Side-chain swaps in a nanobody against a PUA domain-containing protein

The target was a PUA domain-containing protein from Nitrososphaerota.

Target sequence: MKFHRLSKSDLRRVCEEFAGLGVGSRVKEGAVLEDEGARLYWLDGLILAQEGGLRFPALDEQANATLLRSMPSLVVDMGAVAKIAGGADVMGPGVVKVRGNFGAGNLVVVRDERHDRALAICRALVDSGSIQPRSRGRVAENIHHPGDRVWRLMERLRELLS

Starting nanobody, numbered sequentially like the target: EVQLQESGGGLVQAGGSLRLSCAASGSIGILYVMGWYRQAPGKQREVVAVINSGGSTNYVDSVKGRFTISRDNAKNTVYLQMNSLKPEDTAVYYCNVRDAFDISREEWGKGTLVTVSS

Modelled complex:
Amino acid sequence: MKFHRLSKSDLRRVCEEFAGLGVGSRVKEGAVLEDEGARLYWLDGLILAQEGGLRFPALDEQANATLLRSMPSLVVDMGAVAKIAGGADVMGPGVVKVRGNFGAGNLVVVRDERHDRALAICRALVDSGSIQPRSRGRVAENIHHPGDRVWRLMERLRELLS
Amino acid sequence: EVQLQESGGGLVQAGGSLRLSCAASGSIGILYVMGWYRQAPGKQREVVAVINSGGSTNYVDSVKGRFTISRDNAKNTVYLQMNSLKPEDTAVYYCNVRDAFDISREEWGKGTLVTVSS
């Protein structure tokens, strides 16, 4: 596990790589924590992950509140909450609402219907227009959830930056 | 408030095994991440293994294949089975519980010492 501050040139490059998530070019400070092909970036308070060829925000509502709320989302019923927060893919019958527009391959945040909490970061397997409440089949792949590798890096990063 | 009680630490020779237990008392809700952390003398505390309320596990590479984390949800207890122990595993082992939705809401146990002699 390796931690270091980003140089000015690396900071610019990393901000460009995350521009699709709305990361601006005016970031002043950055750091990276690396472990076995996973990376967790801290960029002026935002916490962003890179794993398996994917770039996505970490599930940290304090650090990433605005970013996570700006993403399209799948709202799931309370019966699906524990499974999805535990790493399960999203099944159509569990979806009660679709917020925003997205295509297959796009990132979405999965949220519970009662408290609107971010349960997981998922990659859509179908277009948003194909999802009706209680539609059938697997509609999103779980890529980040509480207790996974990225979560472990989030815990370590909090300690290193505190 | 949640309180954590670790047990099972002790002195063991290299190649030996130990099983740590952490019982949680109080209300921790349904959605949480529990785990084992360790701190060797003069070093920073590091994660060893975590398990979420759905049973998904994650391990640091240095313990994969040797350590197994498991949980009894009915008893709110987590276990760490440590096999093939090495002198470098010598540390104080801490139990932790974190809210699945607010990583800053956490509780720590007091720790249990594991000493692995060569």
């Amino acid at each position: 596990m390796k931690f270091h501050r980003l140089s000015k040139s690396d900071l610019r490059r990393v901000c460009e790589e995350f521009a699709g998530l709305g990361v601006g070019s005016r970031v002043k400070e950055g750091a990276v924590l690396e472990d076995e092909g996973a990376r967790l970036y801290w960029l002026d308070g935002l916490i962003l992950a890179q794993e398996g060829g994917l770039r996505f925000p970490a599930l940290d509502e304090q650090a990433n509140a605005t970013l996570l709320r700006s993403m399209p989302s799948l709202v799931v019923d309370m019966g699906a909450v524990a499974k999805i927060a535990g790493g399960a893919d999203v099944m159509g019958p569990g979806v009660v609402k679709v917020r925003g527009n997205f295509g297959a391959g796009n990132l979405v945040v999965v949220r519970d219907e009662r408290h609107d909490r971010a349960l997981a970061i998922c990659r859509a397997l179908v277009d948003s227009g194909s999802i009706q409440p209680r539609s059938r089949g697997r509609v999103a792949e779980n890529i980040h959830h509480p207790g996974d590798r990225v979560w472990r890096l989030m815990e370590r990063l909090r300690e290193l930056l505190s | 408030e949640v309180q954590l009680q670790e047990s099972g630490g002790g002195l063991v020779q290299a190649g030996g095994s130990l099983r740590l237990s952490c019982a949680a008392s109080g209300s921790i809700g349904i959605l949480y991440v529990m785990g084992w952390y360790r701190q060797a003398p003069g070093k920073q505390r590091e994660v060893v293994a975590v398990i979420n309320s759905g049973g998904s596990t994650n391990y640091v590479d240095s313990v994969k294949g040797r350590f197994t984390i498991s949980r009894d949800n009915a008893k709110n207890t987590v276990y760490l089975q440590m096999n093939s122990l090495k002198p470098e595993d010598t540390a104080v082992y801490y139990c932790n519980v974190r809210d699945a939705f607010d990583i800053s809401r956490e509780e720590w146990g007091k720790g249990t010492l594991v000493t692995v002699s060569s």

All structures were modelled, and every judgement of binding is a prediction drawn from those models rather than a measurement.

The first variant combined L31->T in CDR1 with R98->K in CDR3. L31 had rested against target V81 and A82, and R98 had formed a salt bridge with target E155. The predicted effect was beneficial, and both swaps were carried forward. T31 touched only A82, while K98 kept the bridge and also lay against target W151. Elsewhere, binder N52 and D61 gained hydrogen bonds, F101 exchanged target A118 for A85, and I103 lost target M154. Lysine may suit a site where a charge adjoins an aromatic ring, but the credit could not be divided between the swaps.

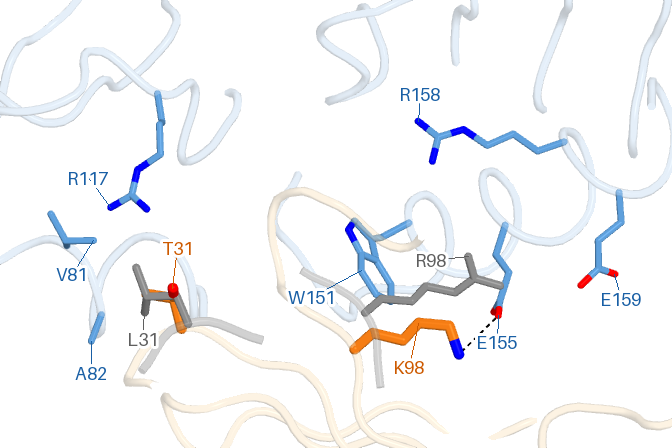
L31->T and R98->K near target V81, A82, W151 and E155, with old side chains in gray, new ones in orange and target residues in blue. In every panel, a dashed line is a polar contact in that particular model; a bond that most other predictions lack is treated as absent in the text.

N58->T altered a CDR2 residue that touched target R149 and hydrogen-bonded to target R152. The prediction counted it a loss for binding. Threonine kept the hydrogen bond but leaned on target D148 instead of R149, so its shorter, branched side chain probably fitted less well between the arginines.

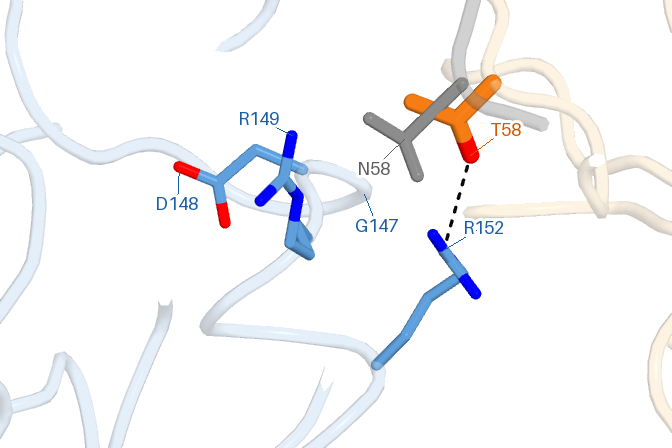
N58->T with target D148, R149 and R152.

N52->L and S53->R came together in CDR2. N52 had hydrogen-bonded to the backbone of target G86 and P146, whereas S53 only grazed target A82. This binder was expected to bind far less tightly, and no reliable pose emerged. Leucine cannot make those bonds, a plausible cause, although the bulky arginine may also have interfered.

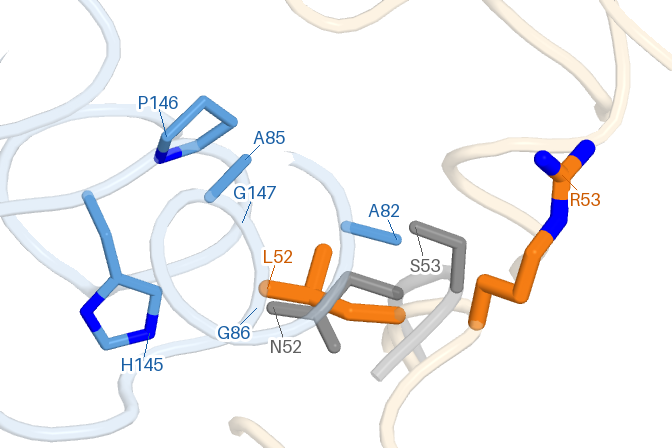
N52->L and S53->R, laid onto the earlier pose, near target A82, G86 and P146.

S56->P replaced a CDR2 serine that brushed target G86 and H145. The variant was predicted to outperform the best design so far and took its place. Proline settled against G86, and binder N52 moved one backbone hydrogen bond from G86 to target A85. The ring may have both covered the exposed glycine and stiffened the loop.

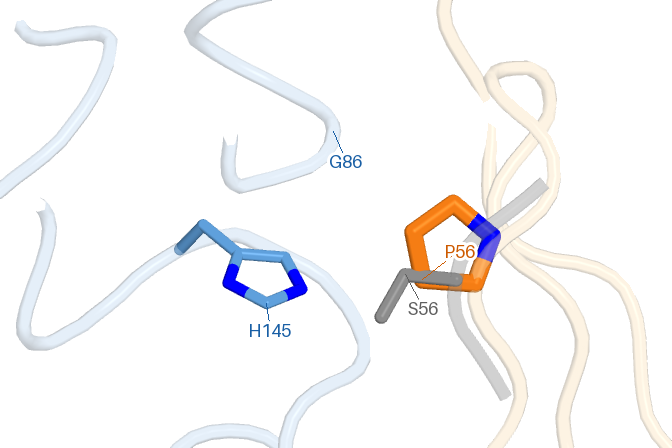
S56->P with target G86 and H145.

Y59->Q changed a CDR2 tyrosine that had only marginal contact with target R152. In the model it performed far worse than the best design so far, yielding no trustworthy pose. So faint a contact does not explain this; the position may need a largely hydrophobic side chain to support the nanobody itself.

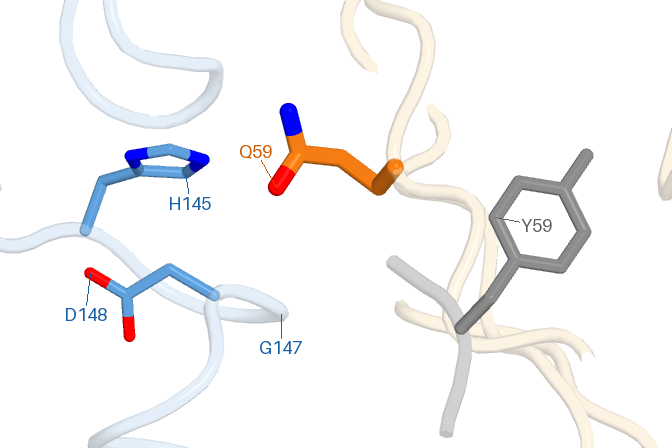
Y59->Q, laid onto the earlier pose, with target H145, G147 and D148.

P56->T removed the proline lying against target G86. The computed verdict was detrimental. Threonine hydrogen-bonded to the G86 backbone, and binder N52 switched back from target A85 to G86. Since serine had also fared worse than proline, shape or rigidity seemed to matter more here than an extra hydrogen bond.

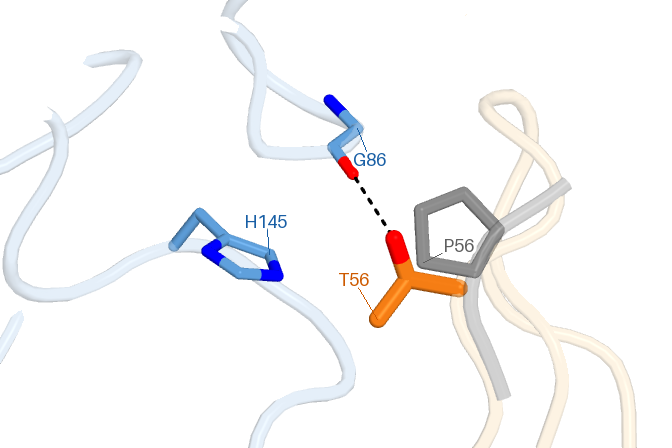
P56->T with target G86 and H145.

D99->Y involved a CDR3 residue with no lasting target contact. It was predicted to be a heavy loss, and the binder could not be placed with confidence. The contacts offered no explanation, though the aspartate may help shape the loop that presents binder K98 and F101.

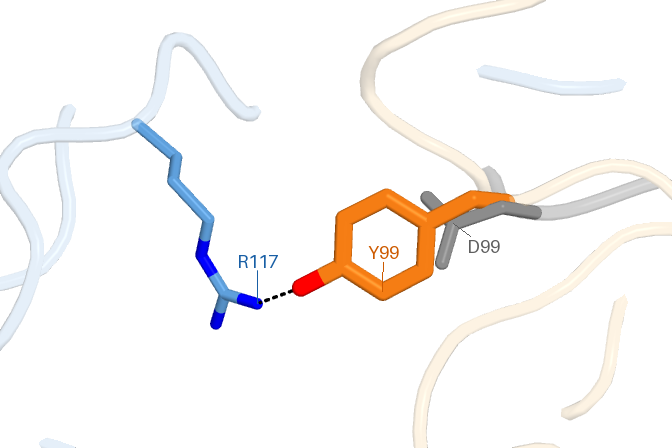
D99->Y with target R117.

The next variant paired I30->E in CDR1 with Y59->I. I30 had no steady partner on the target, and Y59 merely skimmed target R152. The binder was expected to bind more tightly, and both swaps were retained. Neither new residue added a contact, but binder F101 now reached target V81. Any benefit was probably indirect and could not be assigned to either swap, although position 59 evidently accommodated a nonaromatic hydrophobic residue.

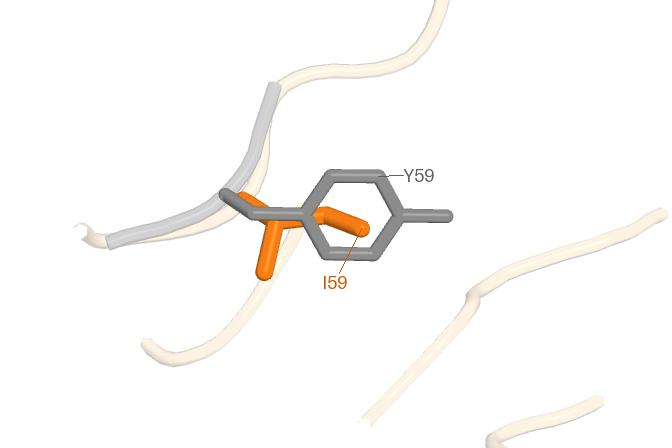
Y59->I, with no target residue close enough to be drawn.

F101->Y added a hydroxyl to the CDR3 ring nestled among target V81, A85, R117 and L119. The variant was predicted to underperform the best design so far by a wide margin. Tyrosine kept R117 and L119 and gained target A118, but lost V81 and A85. A polar tip was probably unwelcome in this largely nonpolar patch.

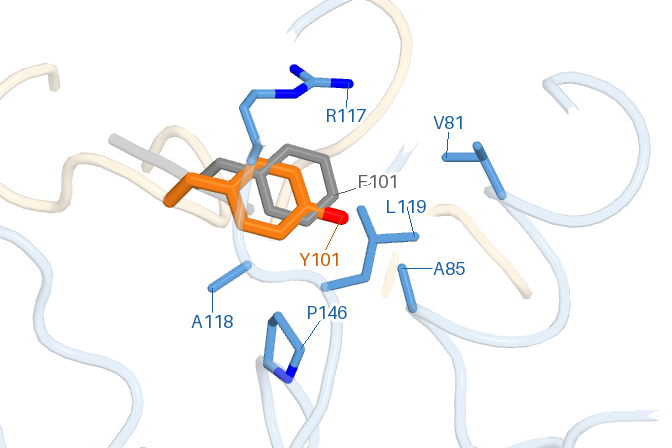
F101->Y with target V81, A85, R117, A118 and L119.

F101->W and I103->Y enlarged both that ring and the CDR3 residue resting on target W151. Modelled binding was worse than for the best design so far. W101 lost target V81 but hydrogen-bonded to the backbone of target A118, while Y103 left W151 to touch target R158 and hydrogen-bond to target Q62. The new polar contacts apparently did not repay the lost hydrophobic ones, though either swap could have been responsible.

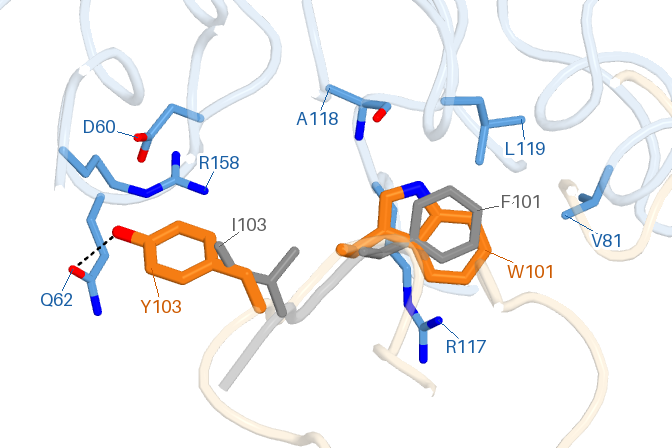
F101->W and I103->Y with target Q62, V81, A118 and R158.

K98->R restored the original residue where lysine touched target W151 and bridged to target E155. The predicted effect was detrimental. Arginine made the same contacts, which therefore did not explain the difference. The result did isolate a preference for lysine, perhaps for its smaller charged group, and suggested that it had contributed to the first variant's gain.

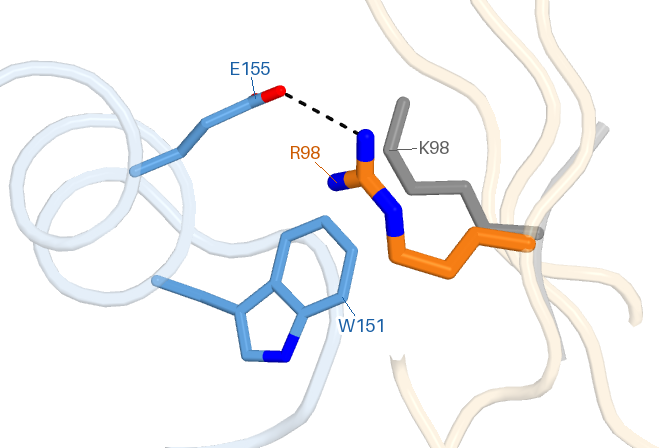
K98->R with target W151 and E155.

N52->D and F101->I altered the residue bonded to the backbone of target A85 and P146 and the ring in the patch around target L119. The prediction marked the pair as a severe loss. The binder adopted a different pose, with D52 barely reaching target A19 and G20, and I101 lying against target N106 and L107 and forming a backbone hydrogen bond with target R55. Aspartate lacks asparagine's side-chain hydrogen-bond donor and isoleucine is branched near the backbone, so either might have unsettled the original site.

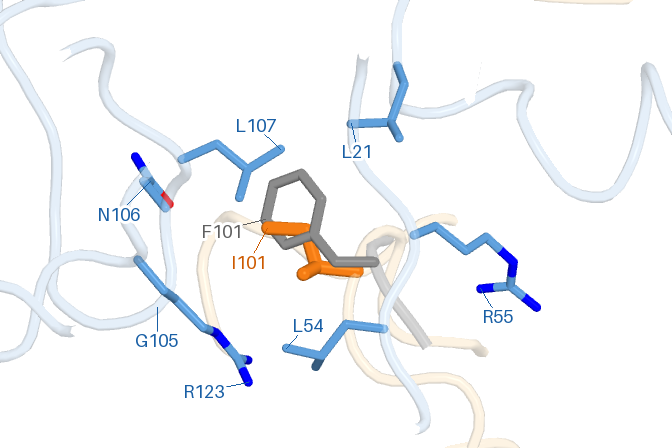
F101->I, with the old binder laid onto the new pose, near target R55, N106 and L107.

F101->W was then combined with I103->L, again changing the residues on the target's L119 patch and on its W151. The binder was expected to bind less tightly. L103 stayed on W151, while W101 gained target A118 and P146 but lost V81. Both tryptophan variants had now fallen short, hinting that the ring was too large, although it was never tested alone.

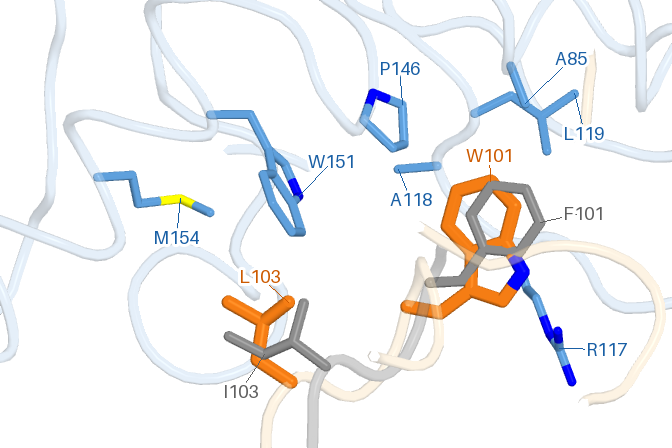
F101->W and I103->L with target A118, L119, P146 and W151.

F101->L, on its own, replaced the ring touching target V81, A85, R117 and L119. It was predicted roughly to match the best design so far and was not adopted. Leucine retained only R117 and L119. A suitably shaped nonpolar group thus seemed sufficient, and losing V81 and A85 could not alone account for tyrosine's poor showing.

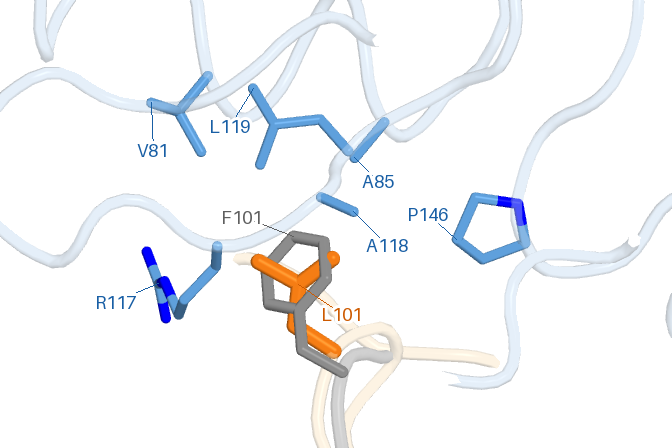
F101->L with target V81, A85, R117 and L119.

I28->L and V33->I both lay in CDR1, where I28 had no persistent target contact and V33 sat on target P146, G147 and W151. Predicted binding was about on par with the best design so far, which stayed unchanged. L28 made no steady contact either, I33 kept P146 and W151 but not G147, and binder F101 lost target V81. These conservative swaps probably preserved enough of the hydrophobic fit.

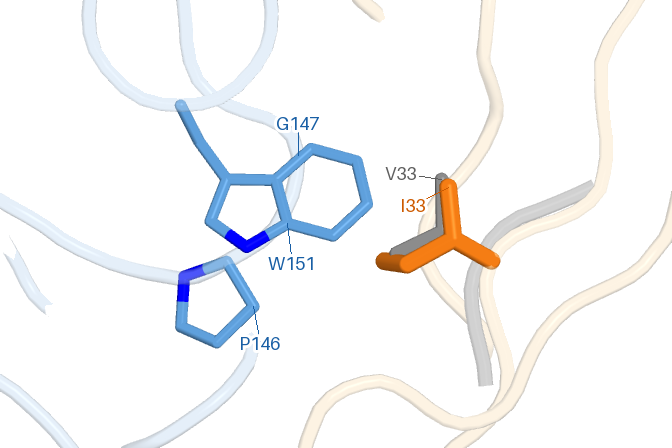
V33->I with target P146, G147 and W151.

V50->L and N52->S changed the CDR2 valine against target G147 and R152 and the asparagine bonded to target A85 and P146. The computed verdict was strongly detrimental. L50 added target W151 and a few contacts appeared elsewhere, but S52 kept only the bond to P146 and binder F101 lost target V81. Serine may be too short to span both backbone sites, though crowding by leucine could not be excluded.

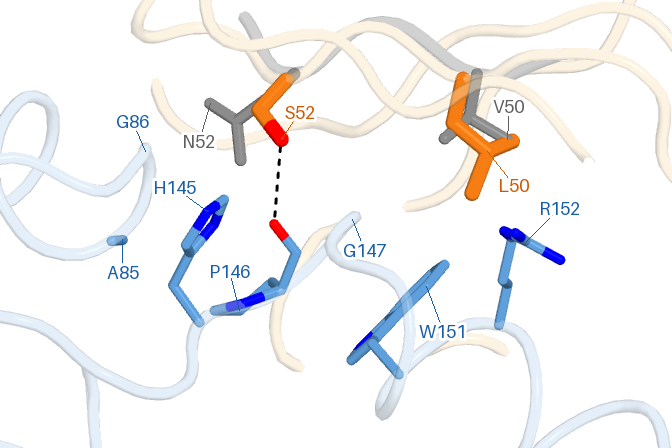
V50->L and N52->S with target A85, P146, G147, W151 and R152.

E30->L, at a position without steady target contact, was paired with F101->L in the patch around target L119. The prediction made this a large loss. L30 scarcely reached target A82, and L101 again held only target R117 and L119. Because F101->L alone had been neutral, the cause was probably E30->L or the combination. Position 30 may prefer a polar residue, for reasons the contacts did not reveal.

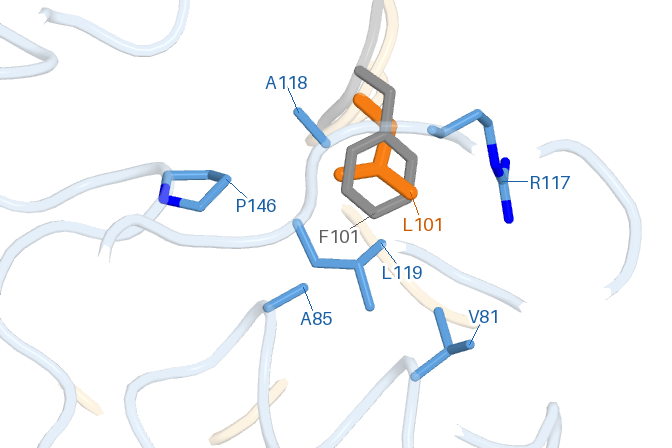
F101->L, in the variant also carrying E30->L, with target R117 and L119.

V33->Y and N52->Y replaced the valine on target P146, G147 and W151 and the asparagine bonded to target A85 and P146. The binder was expected to bind much less tightly, and no dependable pose was found. Two large rings probably could not fit so close to the target's backbone.

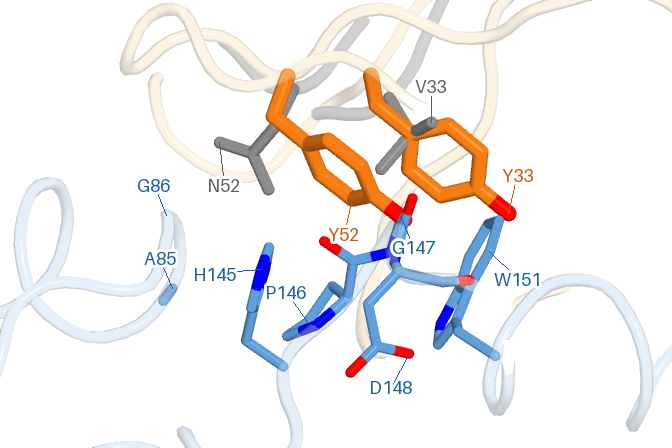
V33->Y and N52->Y, laid onto the earlier pose, with target A85, P146, G147 and W151.

The best design overall carried I30->E, L31->T, S56->P, Y59->I and R98->K. It had a confidently modelled interface and was predicted to bind far better than the starting nanobody.

Final sequence: EVQLQESGGGLVQAGGSLRLSCAASGSIGETYVMGWYRQAPGKQREVVAVINSGGPTNIVDSVKGRFTISRDNAKNTVYLQMNSLKPEDTAVYYCNVKDAFDISREEWGKGTLVTVSS

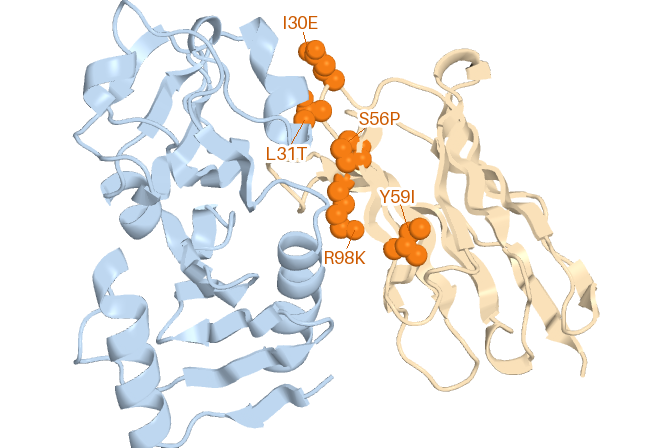
The final complex, with the target in pale blue, the binder in pale orange and the side chains that differ from the start as orange spheres.

The predictions favored a binder that fits closely against the target's backbone at A85, G86, P146 and G147. This called for proline at binder position 56, compact hydrophobic residues at 33 and 50, and asparagine at 52; every variant replacing that asparagine fared far worse, though each carried a second swap. Target W151 and E155 were best met by lysine at 98, supported by I103 on the ring and the untested framework Y37 hydrogen-bonding to the glutamate. Target R149 and R152 favored asparagine over threonine at 58, and the patch around target R117 and L119 favored phenylalanine or leucine at 101.

The predictions argued against tyrosine at 101, probably against tryptophan there, and against trading a snug fit for extra hydrogen bonds. They also favored care with binder residues that hardly touched the target: keeping aspartate at 99, a hydrophobic residue at 59 and probably glutamate at 30.